Changing a minibinder against ribosomal protein bL28

The target is large ribosomal subunit protein bL28 from Methylobacterium radiotolerans.

Target sequence: MARRCELTGKAVQVGHLVSHSNRKTKCRFLPNLCNVTLQSDALGKRVRLRVTAHALRSVEHRGGLDAFLIKAGEGDLSQTARLLKREIHKKLAETPAAAA

Starting binder sequence: DYLYKIFKLKDPGNGGFVFFAKKINGKFEVTMKDLKTGKRLPMILTFDEFFDFLEKLEAISNDESLSDKEIYKKAYNVFMDYYKLKLSQ

Folding the sequences together gives this model.
């Protein structure tokens, strides 16, 4: 079973590499995928995702989850991330600055 | 601030450690917790240091030539190299 980054959809190298020891045992929680909780200010909630270090670096570089998703092309995103991006756009369209 | 559970390296029967991190004021507090004793060794890394640390751990994880004990030792040493550097600053 391939594990995939929940932001970029990229598969990580895991599992079938049965090492020179018993591979699928309990000592393999190394950072092929990081379990992170990221804040979405647009959605007003925290989103828990399993992501690669490269994706997390991009998120933090761009200043957060919302900024990352807004700038990213849909072709570069996983299905989960595309749904989040669309939800963020919908939320921003529902709360224009003139609503007050 | 976020709490990341970066990874856990647990040796059956001998303990192990977990690395976790949280973002604080644009930097990352990375902690190694010894699973046998419960002791915590925190350090503060910059953005570049933190992702460099993650890349080194990923390389160790992907090295098919390493036994589980070698992975344990190498990951511990990567953390300690940064930790000692931070103490000298």
């Amino acid at each position: 079973m391939a594990r995939r980054c929940e932001l970029t959809g990229k598969a990580v190298q895991v599992g079938h590499l049965v090492s020179h020891s018993n591979r699928k045992t309990k000592c393999r929680f190394l950072p092929n995928l990081c379990n992170v909780t990221l804040q979405s200010d647009a959605l007003g909630k925290r989103v828990r995702l399993r992501v690669t270090a490269h994706a997390l670096r991009s998120v933090e570089h761009r200043g957060g989850l919302d900024a990352f998703l807004i700038k990213a092309g849909e072709g570069d995103l996983s299905q989960t991330a595309r749904l989040l991006k669309r939800e963020i756009h919908k939320k921003l369209a529902e709360t224009p600055a003139a609503a007050a | 601030d976020y709490l990341y559970k970066i990874f856990k390296l647990k040796d059956p029967g001998n303990g192990g450690f977990v690395f976790f991190a949280k973002k604080i004021n644009g930097k990352f507090e990375v902690t190694m917790k010894d699973l046998k004793t419960g002791k915590r060794l925190p350090m503060i890394l910059t953005f570049d240091e933190f992702f460099d640390f993650l890349e080194k751990l990923e390389a160790i994880s992907n090295d098919e030539s390493l036994s589980d004990k070698e992975i344990y030792k190498k990951a511990y040493n990567v953390f300690m190299d940064y930790y000692k550097l931070k103490l000298s600053q």

Every structure and binding effect described here is a computed prediction, and nothing has been measured.

1. Is the K23I+F47W variant expected to be a poorer binder than its parent, the starting design, where binder K23 forms a salt bridge with target E60 and binder F47 lies against target R57, E60 and H61? Yes, it is predicted to be far poorer. No reliable bound structure emerges. Losing the charge on strand 2 or crowding the target's helix with a larger ring on helix 1 could each be responsible.

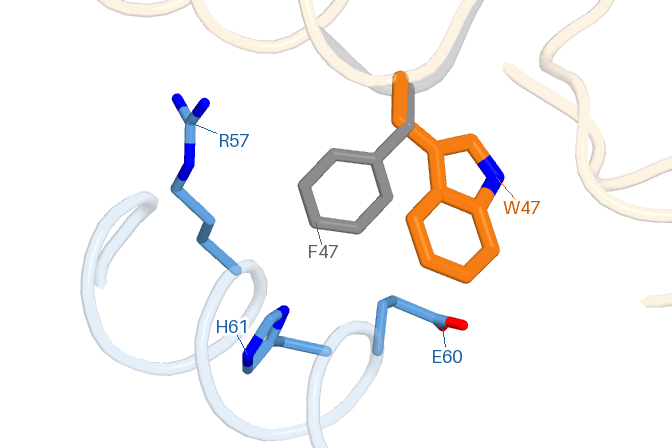
F47W laid onto the parent's pose near target R57, E60 and H61, with the old side chain gray, the new one orange and target residues blue. Each close-up shows one of several predicted models, with close polar atoms joined by dashes; the text follows the consensus of the predictions, so the two can differ.

2. Is the target predicted to be bound less tightly after E64P+D68A, which replaces a loop glutamate touching target L17 and a helix 2 aspartate touching target C27? No, more tightly in the prediction, and this variant becomes the parent. Neither new residue holds a steady contact, but binder E58 gains a hydrogen bond to the backbone of target A53, while binder F7 leaves target P31. The benefit may be indirect, through how the binder settles.

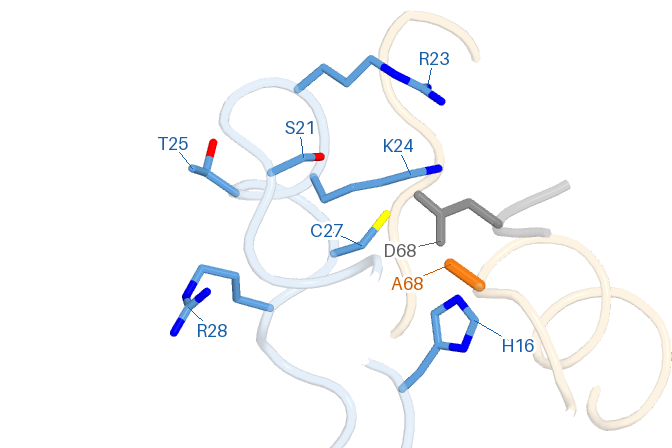
D68A beside target C27, R28 and nearby residues.

3. Does F50W+F51V+S67A compromise modelled binding, when helix 1 residue F50 only grazes target L56, its neighbor F51 rests on target L56, R57 and E60, and loop residue S67 has no lasting contact? Yes, predicted binding is severely compromised, and the binder cannot be placed with confidence. Valine probably cannot cover the surface that F51 does, though the bulky tryptophan might also disturb the binder's fold.

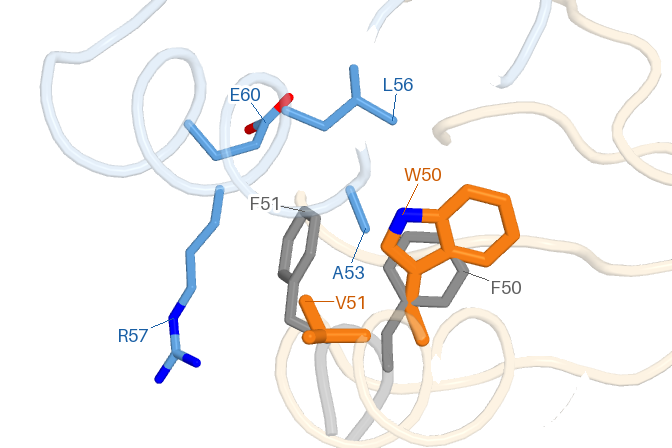
F51V and F50W with target A53, L56, R57 and E60.

4. What is K5Q+D11L likely to do to binding, given that K5 on strand 1 pairs its backbone with target N35 and loop residue D11 has no steady partner? Likely diminish it, according to the prediction. Q5 only brushes target N35 and its surroundings, and binder E58 loses its bond to target A53. New contacts, including L11 on target C27 and a salt bridge from binder D52 to target R57, do not compensate. Loosened strand pairing is a plausible cause.

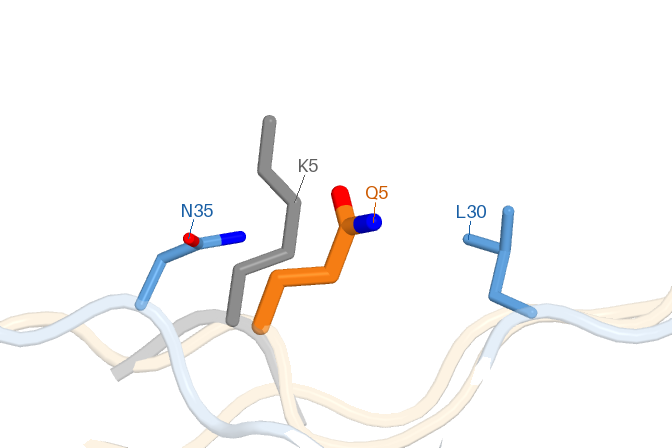
K5Q with target L30 and N35.

5. Is F47N+F51H predicted to be a poorer binder than the parent, whose two helix 1 phenylalanines together cover target L56, R57 and E60? Yes, it is computed to be much poorer, with no dependable placement on the target. Even charged residues such as arginine and glutamate have nonpolar stems, and these probably suit phenylalanine better than smaller, more polar side chains.

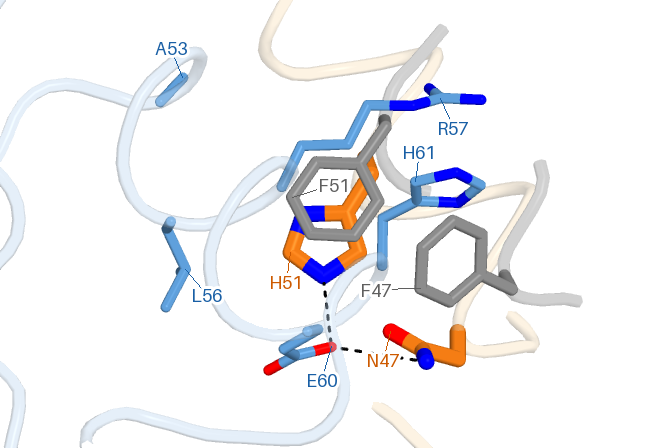
F51H and F47N with target A53, L56, R57, E60 and H61.

6. Is the target expected to be held less tightly after L3P+L9V+N62F, where loop residue L3 skims target N35 to T37, L9 on strand 1 touches target C27, and N62 on helix 1 hydrogen-bonds to target N32? No, tighter binding is predicted, and all three changes carry forward. P3 has no steady contact, V9 meets target F29, and F62 nestles among target V12, P31, N32 and L33. Binder I6, F7 and S61 also gain contacts. A ring on this largely nonpolar patch seems useful, although this variant cannot separate the changes.

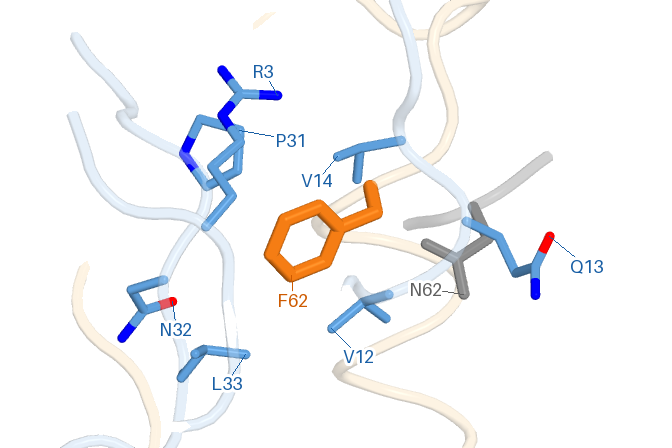
N62F among target V12, P31, N32, L33 and their neighbors.

7. Does D48S+E58N compromise predicted binding, given that on helix 1 D48 forms a salt bridge with target R57 and E58 hydrogen-bonds to the backbone of target A53? Yes, modelled binding suffers greatly, and no trustworthy complex results. Serine lacks the charge to complement arginine, and asparagine may be too short to reach the backbone. Either loss could matter.

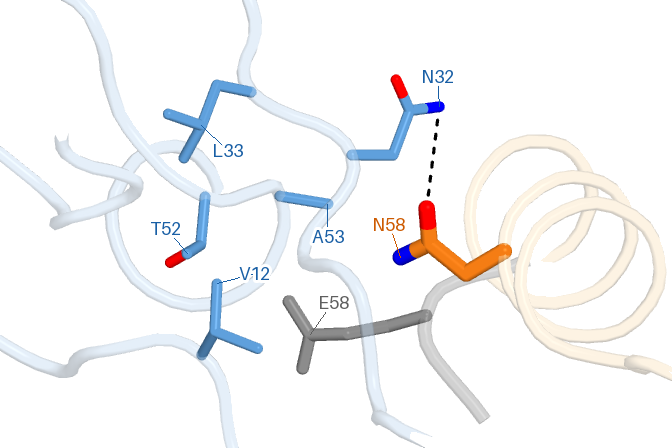
E58N with target V12, N32, L33, T52 and A53.

8. What is K23H+L54I+Y72M likely to do, when K23 pairs with target E60, L54 on helix 1 sits against target C34 and A53, and Y72 on helix 2 has no regular contact? Sharply diminish predicted binding. The bound arrangement is too uncertain to read. Histidine is mostly uncharged and would replace lysine poorly in a salt bridge, though the other changes may contribute.

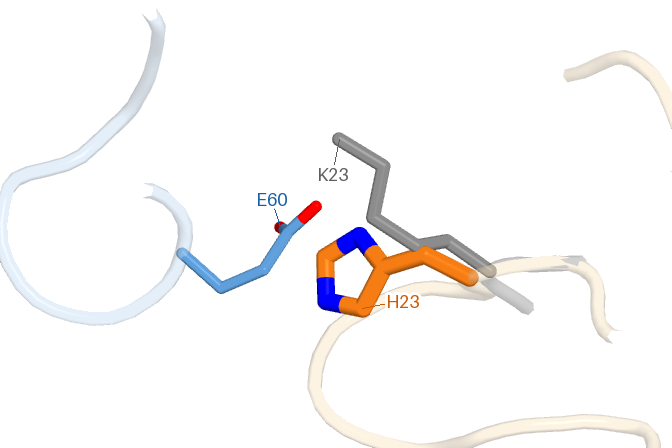
K23H laid onto the parent's pose beside target E60.

9. Is K23E+K69Q computed to be a poorer binder than the parent, in which K23 bridges to target E60 and K69 on helix 2 makes no steady contact? Yes, far poorer by prediction, again without a credible bound structure. Glutamate at position 23 would probably repel target E60. Isoleucine, histidine and glutamate here all accompany large losses, which suggests a need for positive charge, although none is tested alone.

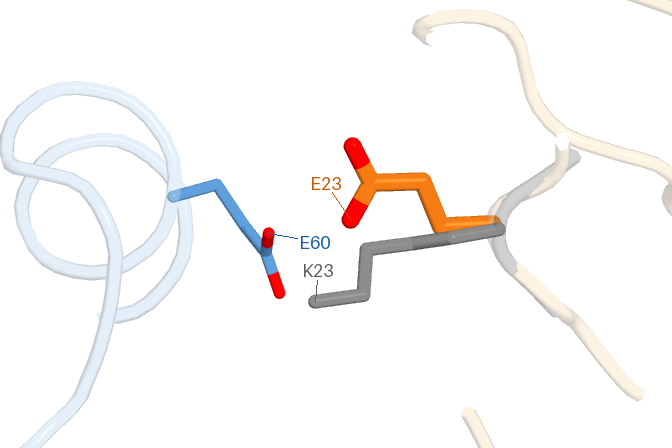
K23E laid onto the parent's pose beside target E60.

10. Is the target predicted to be bound less tightly after F62N+P64E, which restores two starting residues where F62 covers target V12, P31, N32 and L33 and P64 now touches target L17? Yes, less tightly, as computed. N62 hydrogen-bonds to target N32 and E64 touches target V14, while binder F7 and S61 come away from target F29. A polar bond appears to be a poor trade for the ring's broad packing.

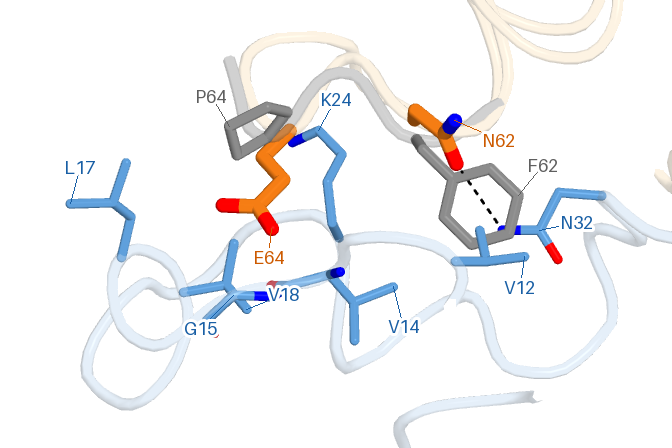
F62N and P64E with target residues including V12, V14, L17 and N32.

11. Does Y2F+E58L compromise computed binding, when loop residue Y2 lightly touches target T37 and E58 bonds to the backbone of target A53? Yes, the predicted loss is large. F2 rests on target T37 and L58 on target N32, but the binder shifts, and strand 1 loses its packing against target C34 and F29. Leucine's side chain cannot accept a hydrogen bond, so this result and the earlier E58N variant both suggest that glutamate helps position the binder.

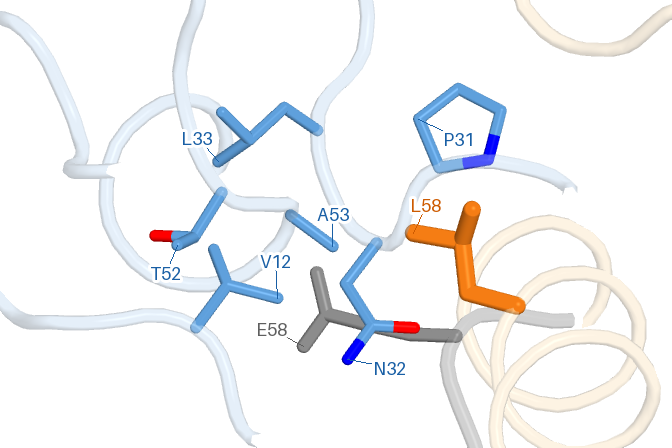
E58L with target N32, T52, A53 and nearby residues.

12. What is I6Y+K8I likely to do on strand 1, where I6 lies against target C34 and K8 grazes target F29 and N32? Likely nothing much: predicted binding is about equal, and the parent stays. Y6 spreads over target N32, L33 and C34 and bonds to the N32 backbone, while I8 has no steady partner. Binder P3 gains a backbone bond to target T37, but binder Y4, K23 and L54 lose some packing, so gains and losses may cancel.

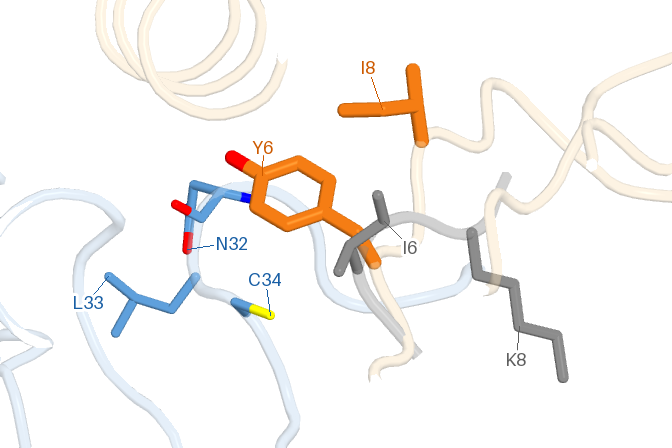
I6Y and K8I with target N32, L33 and C34.

13. Is F7M+D11L+F62N predicted to be a poorer binder than the parent, where F7 on strand 1 meets target F29, D11 skims target C27, and F62 covers the patch around target V12 and P31? Yes, it is expected to be poorer. M7 and N62 make only glancing contacts, L11 makes no steady one, and binder I6 and V9 lose their packing. Removing the two rings is the likely cost, in keeping with the earlier F62N variant.

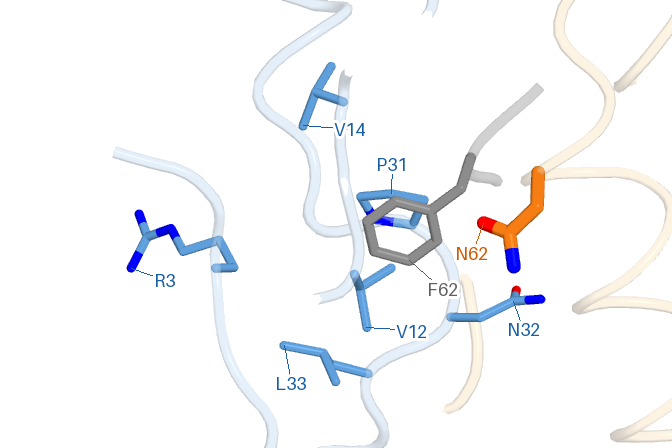
F62N with target R3, V12, V14, P31, N32 and L33.

14. Is the target expected to be held less tightly after F7W+E55D, given that F7 leans on target F29 and E55 on helix 1 just reaches target A53 and R57? Yes, less tightly in the model. The binder moves, with W7 against target P31 and D55 brushing target H54, and binder I6, V9 and L54 lose contacts with target C34 or F29. Tryptophan may be too large to sit as phenylalanine does.

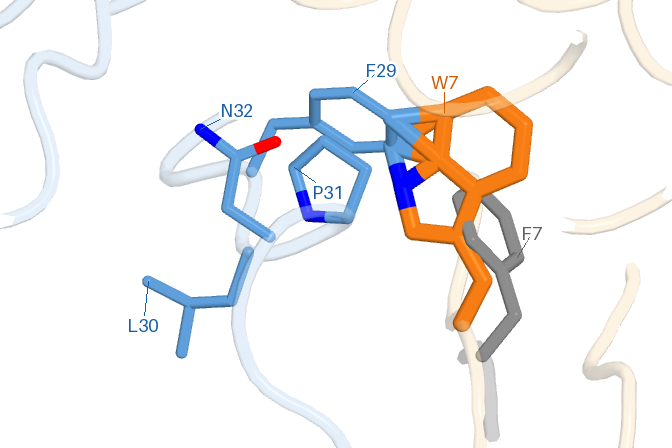
F7W with target F29, L30, P31 and N32.

15. Does K8Y+K69H compromise modelled binding, when K8 only brushes target F29 and N32 and K69 has no lasting contact? Yes, predicted binding is weaker. Neither new residue engages the target steadily, yet binder F7 and S61 leave target F29, and S61 loses its bond to the backbone of target N32. Contacts at the changed positions do not explain this.

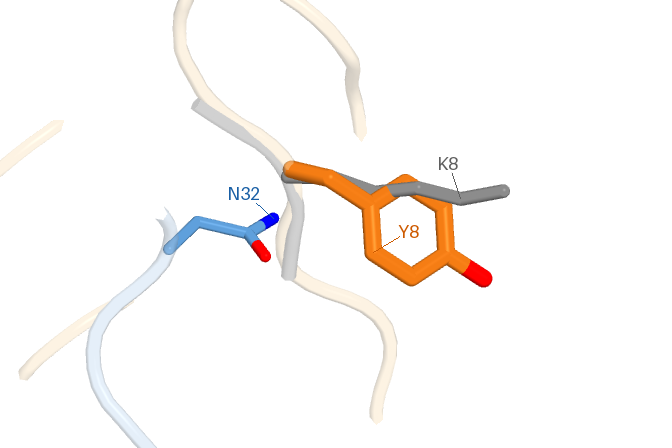
K8Y near target N32.

16. What is F28Y+I44T likely to do, where F28 on strand 3 lies against target E60 and I44 on strand 4 has no steady target contact? Likely enhance binding, the prediction says, and this variant becomes the parent. Y28 hydrogen-bonds to target E60, while T44 remains unengaged. Binder P3 gains a backbone bond to target T37, though binder Y4 and K23 lose some packing. Tyrosine plausibly helps by keeping the ring while offering the carboxylate a hydroxyl, but I44T may share the credit.

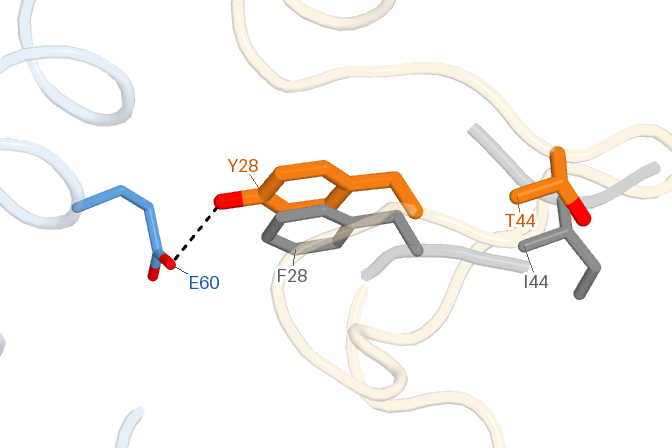
F28Y and I44T with target E60.

17. Is I6L+K69E expected to be a poorer binder than the parent, in which I6 touches target C34 and K69 has no regular partner? No, it is predicted to be a better binder, and both changes are kept. L6 only grazes target C34, while E69 settles against target C27. That target loop is rich in lysine and arginine, so a negative charge nearby may be favorable, although E69 shows no salt bridge and is not tested alone.

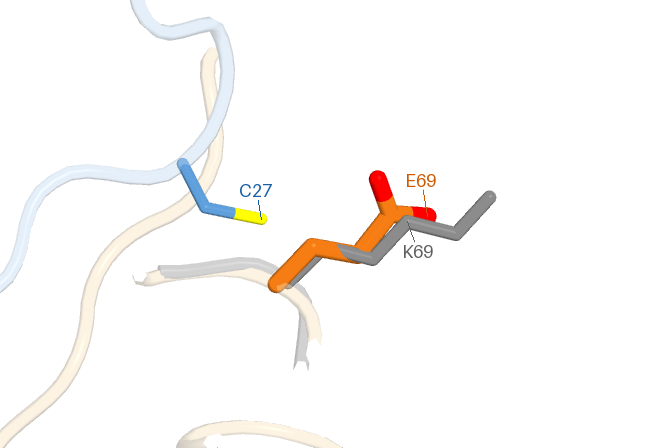
K69E near target C27, with the earlier binder laid onto the variant's pose.

18. Is the target predicted to be bound less tightly after F7M+F62W, when F7 rests on target F29 and F62 contacts target R3, V12, V14, P31, N32 and L33? Yes, looser binding is predicted. M7 touches target F29 and N32, and W62 lies on target A11, V12, V14 and P31 while bonding to the N32 backbone. The binder shifts, however, and its V9, K10 and P12 lose their hold on target F29, R28 and K26, respectively. The larger ring may fit only at the expense of those contacts, or the binder may miss F7.

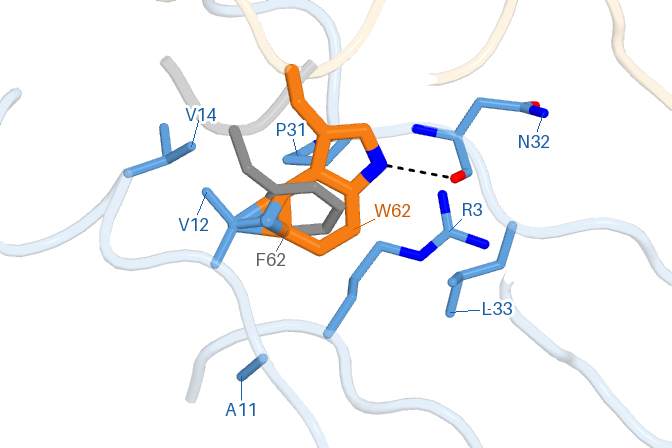
F62W with target A11, V12, V14, P31, N32 and nearby residues.

19. Does K5E+T31V compromise predicted binding, given that K5 both lies against target N35 and pairs with its backbone, while T31 on strand 3 has no steady contact? Yes, computed binding declines. E5 keeps the backbone bond but not the packing. Binder D52 loses its salt bridge to target R57 and binder E58 leaves target T52, although binder Y4 and L54 gain contacts. Together with the K5Q variant, this hints that lysine's side chain matters, but neither variant isolates it.

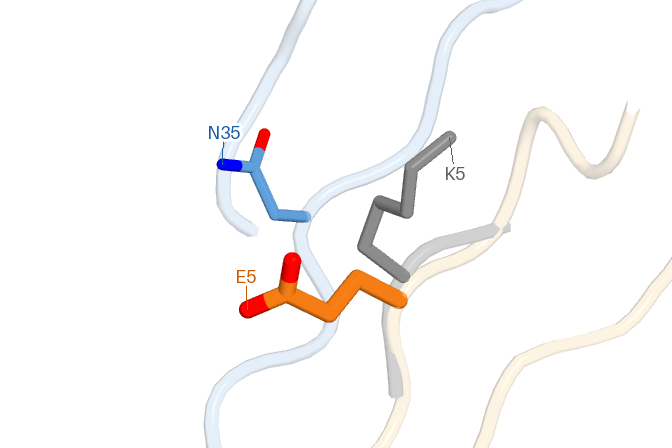
K5E beside target N35.

The best design overall is variant 17, which is predicted to bind far better than the starting design and has a confidently modelled interface. It carries L3P+I6L+L9V+F28Y+I44T+N62F+E64P+D68A+K69E.

Final binder sequence: DYPYKLFKVKDPGNGGFVFFAKKINGKYEVTMKDLKTGKRLPMTLTFDEFFDFLEKLEAISFDPSLSAEEIYKKAYNVFMDYYKLKLSQ

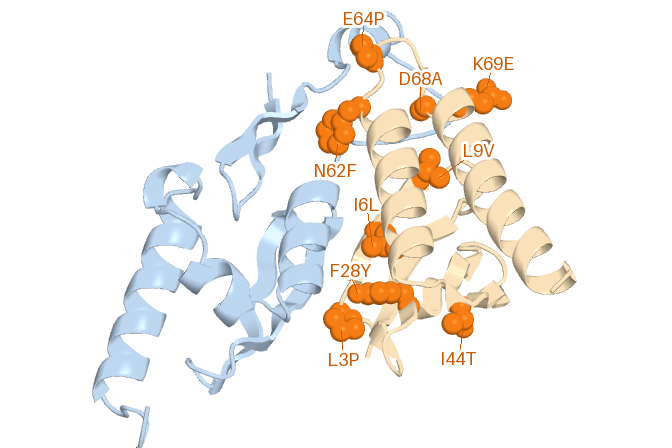
The whole final complex, with the target pale blue, the binder pale orange and side chains that differ from the start shown as orange spheres.

The predictions favor a binder that meets the target's helix with both rings and complementary charges. Binder F47 and F51 cover the surface formed by target L56, R57, E60 and H61. Target E60 takes a positive charge from binder K23 and hydrogen bonds from Y4 and Y28, while target R57 pairs with the binder's acidic D48, D52 and E55. A glutamate at binder position 58 reaches the backbone of target A53.

Elsewhere, they favor backbone pairing from binder P3, K5 and K10 to target T37, N35 and R28, nonpolar side chains at binder positions 7 and 9 against target F29, and phenylalanine at 62 on the patch around target V12 and P31. Binder A68 and E69 sit against target C27 in its basic loop.

Because changes always come in groups, the cautions are inferences. The predictions argue most strongly against replacing binder K23, F47, F51 or E58, and also against replacing K5 or exchanging F7 or F62 for either a nonaromatic residue or the bulkier tryptophan.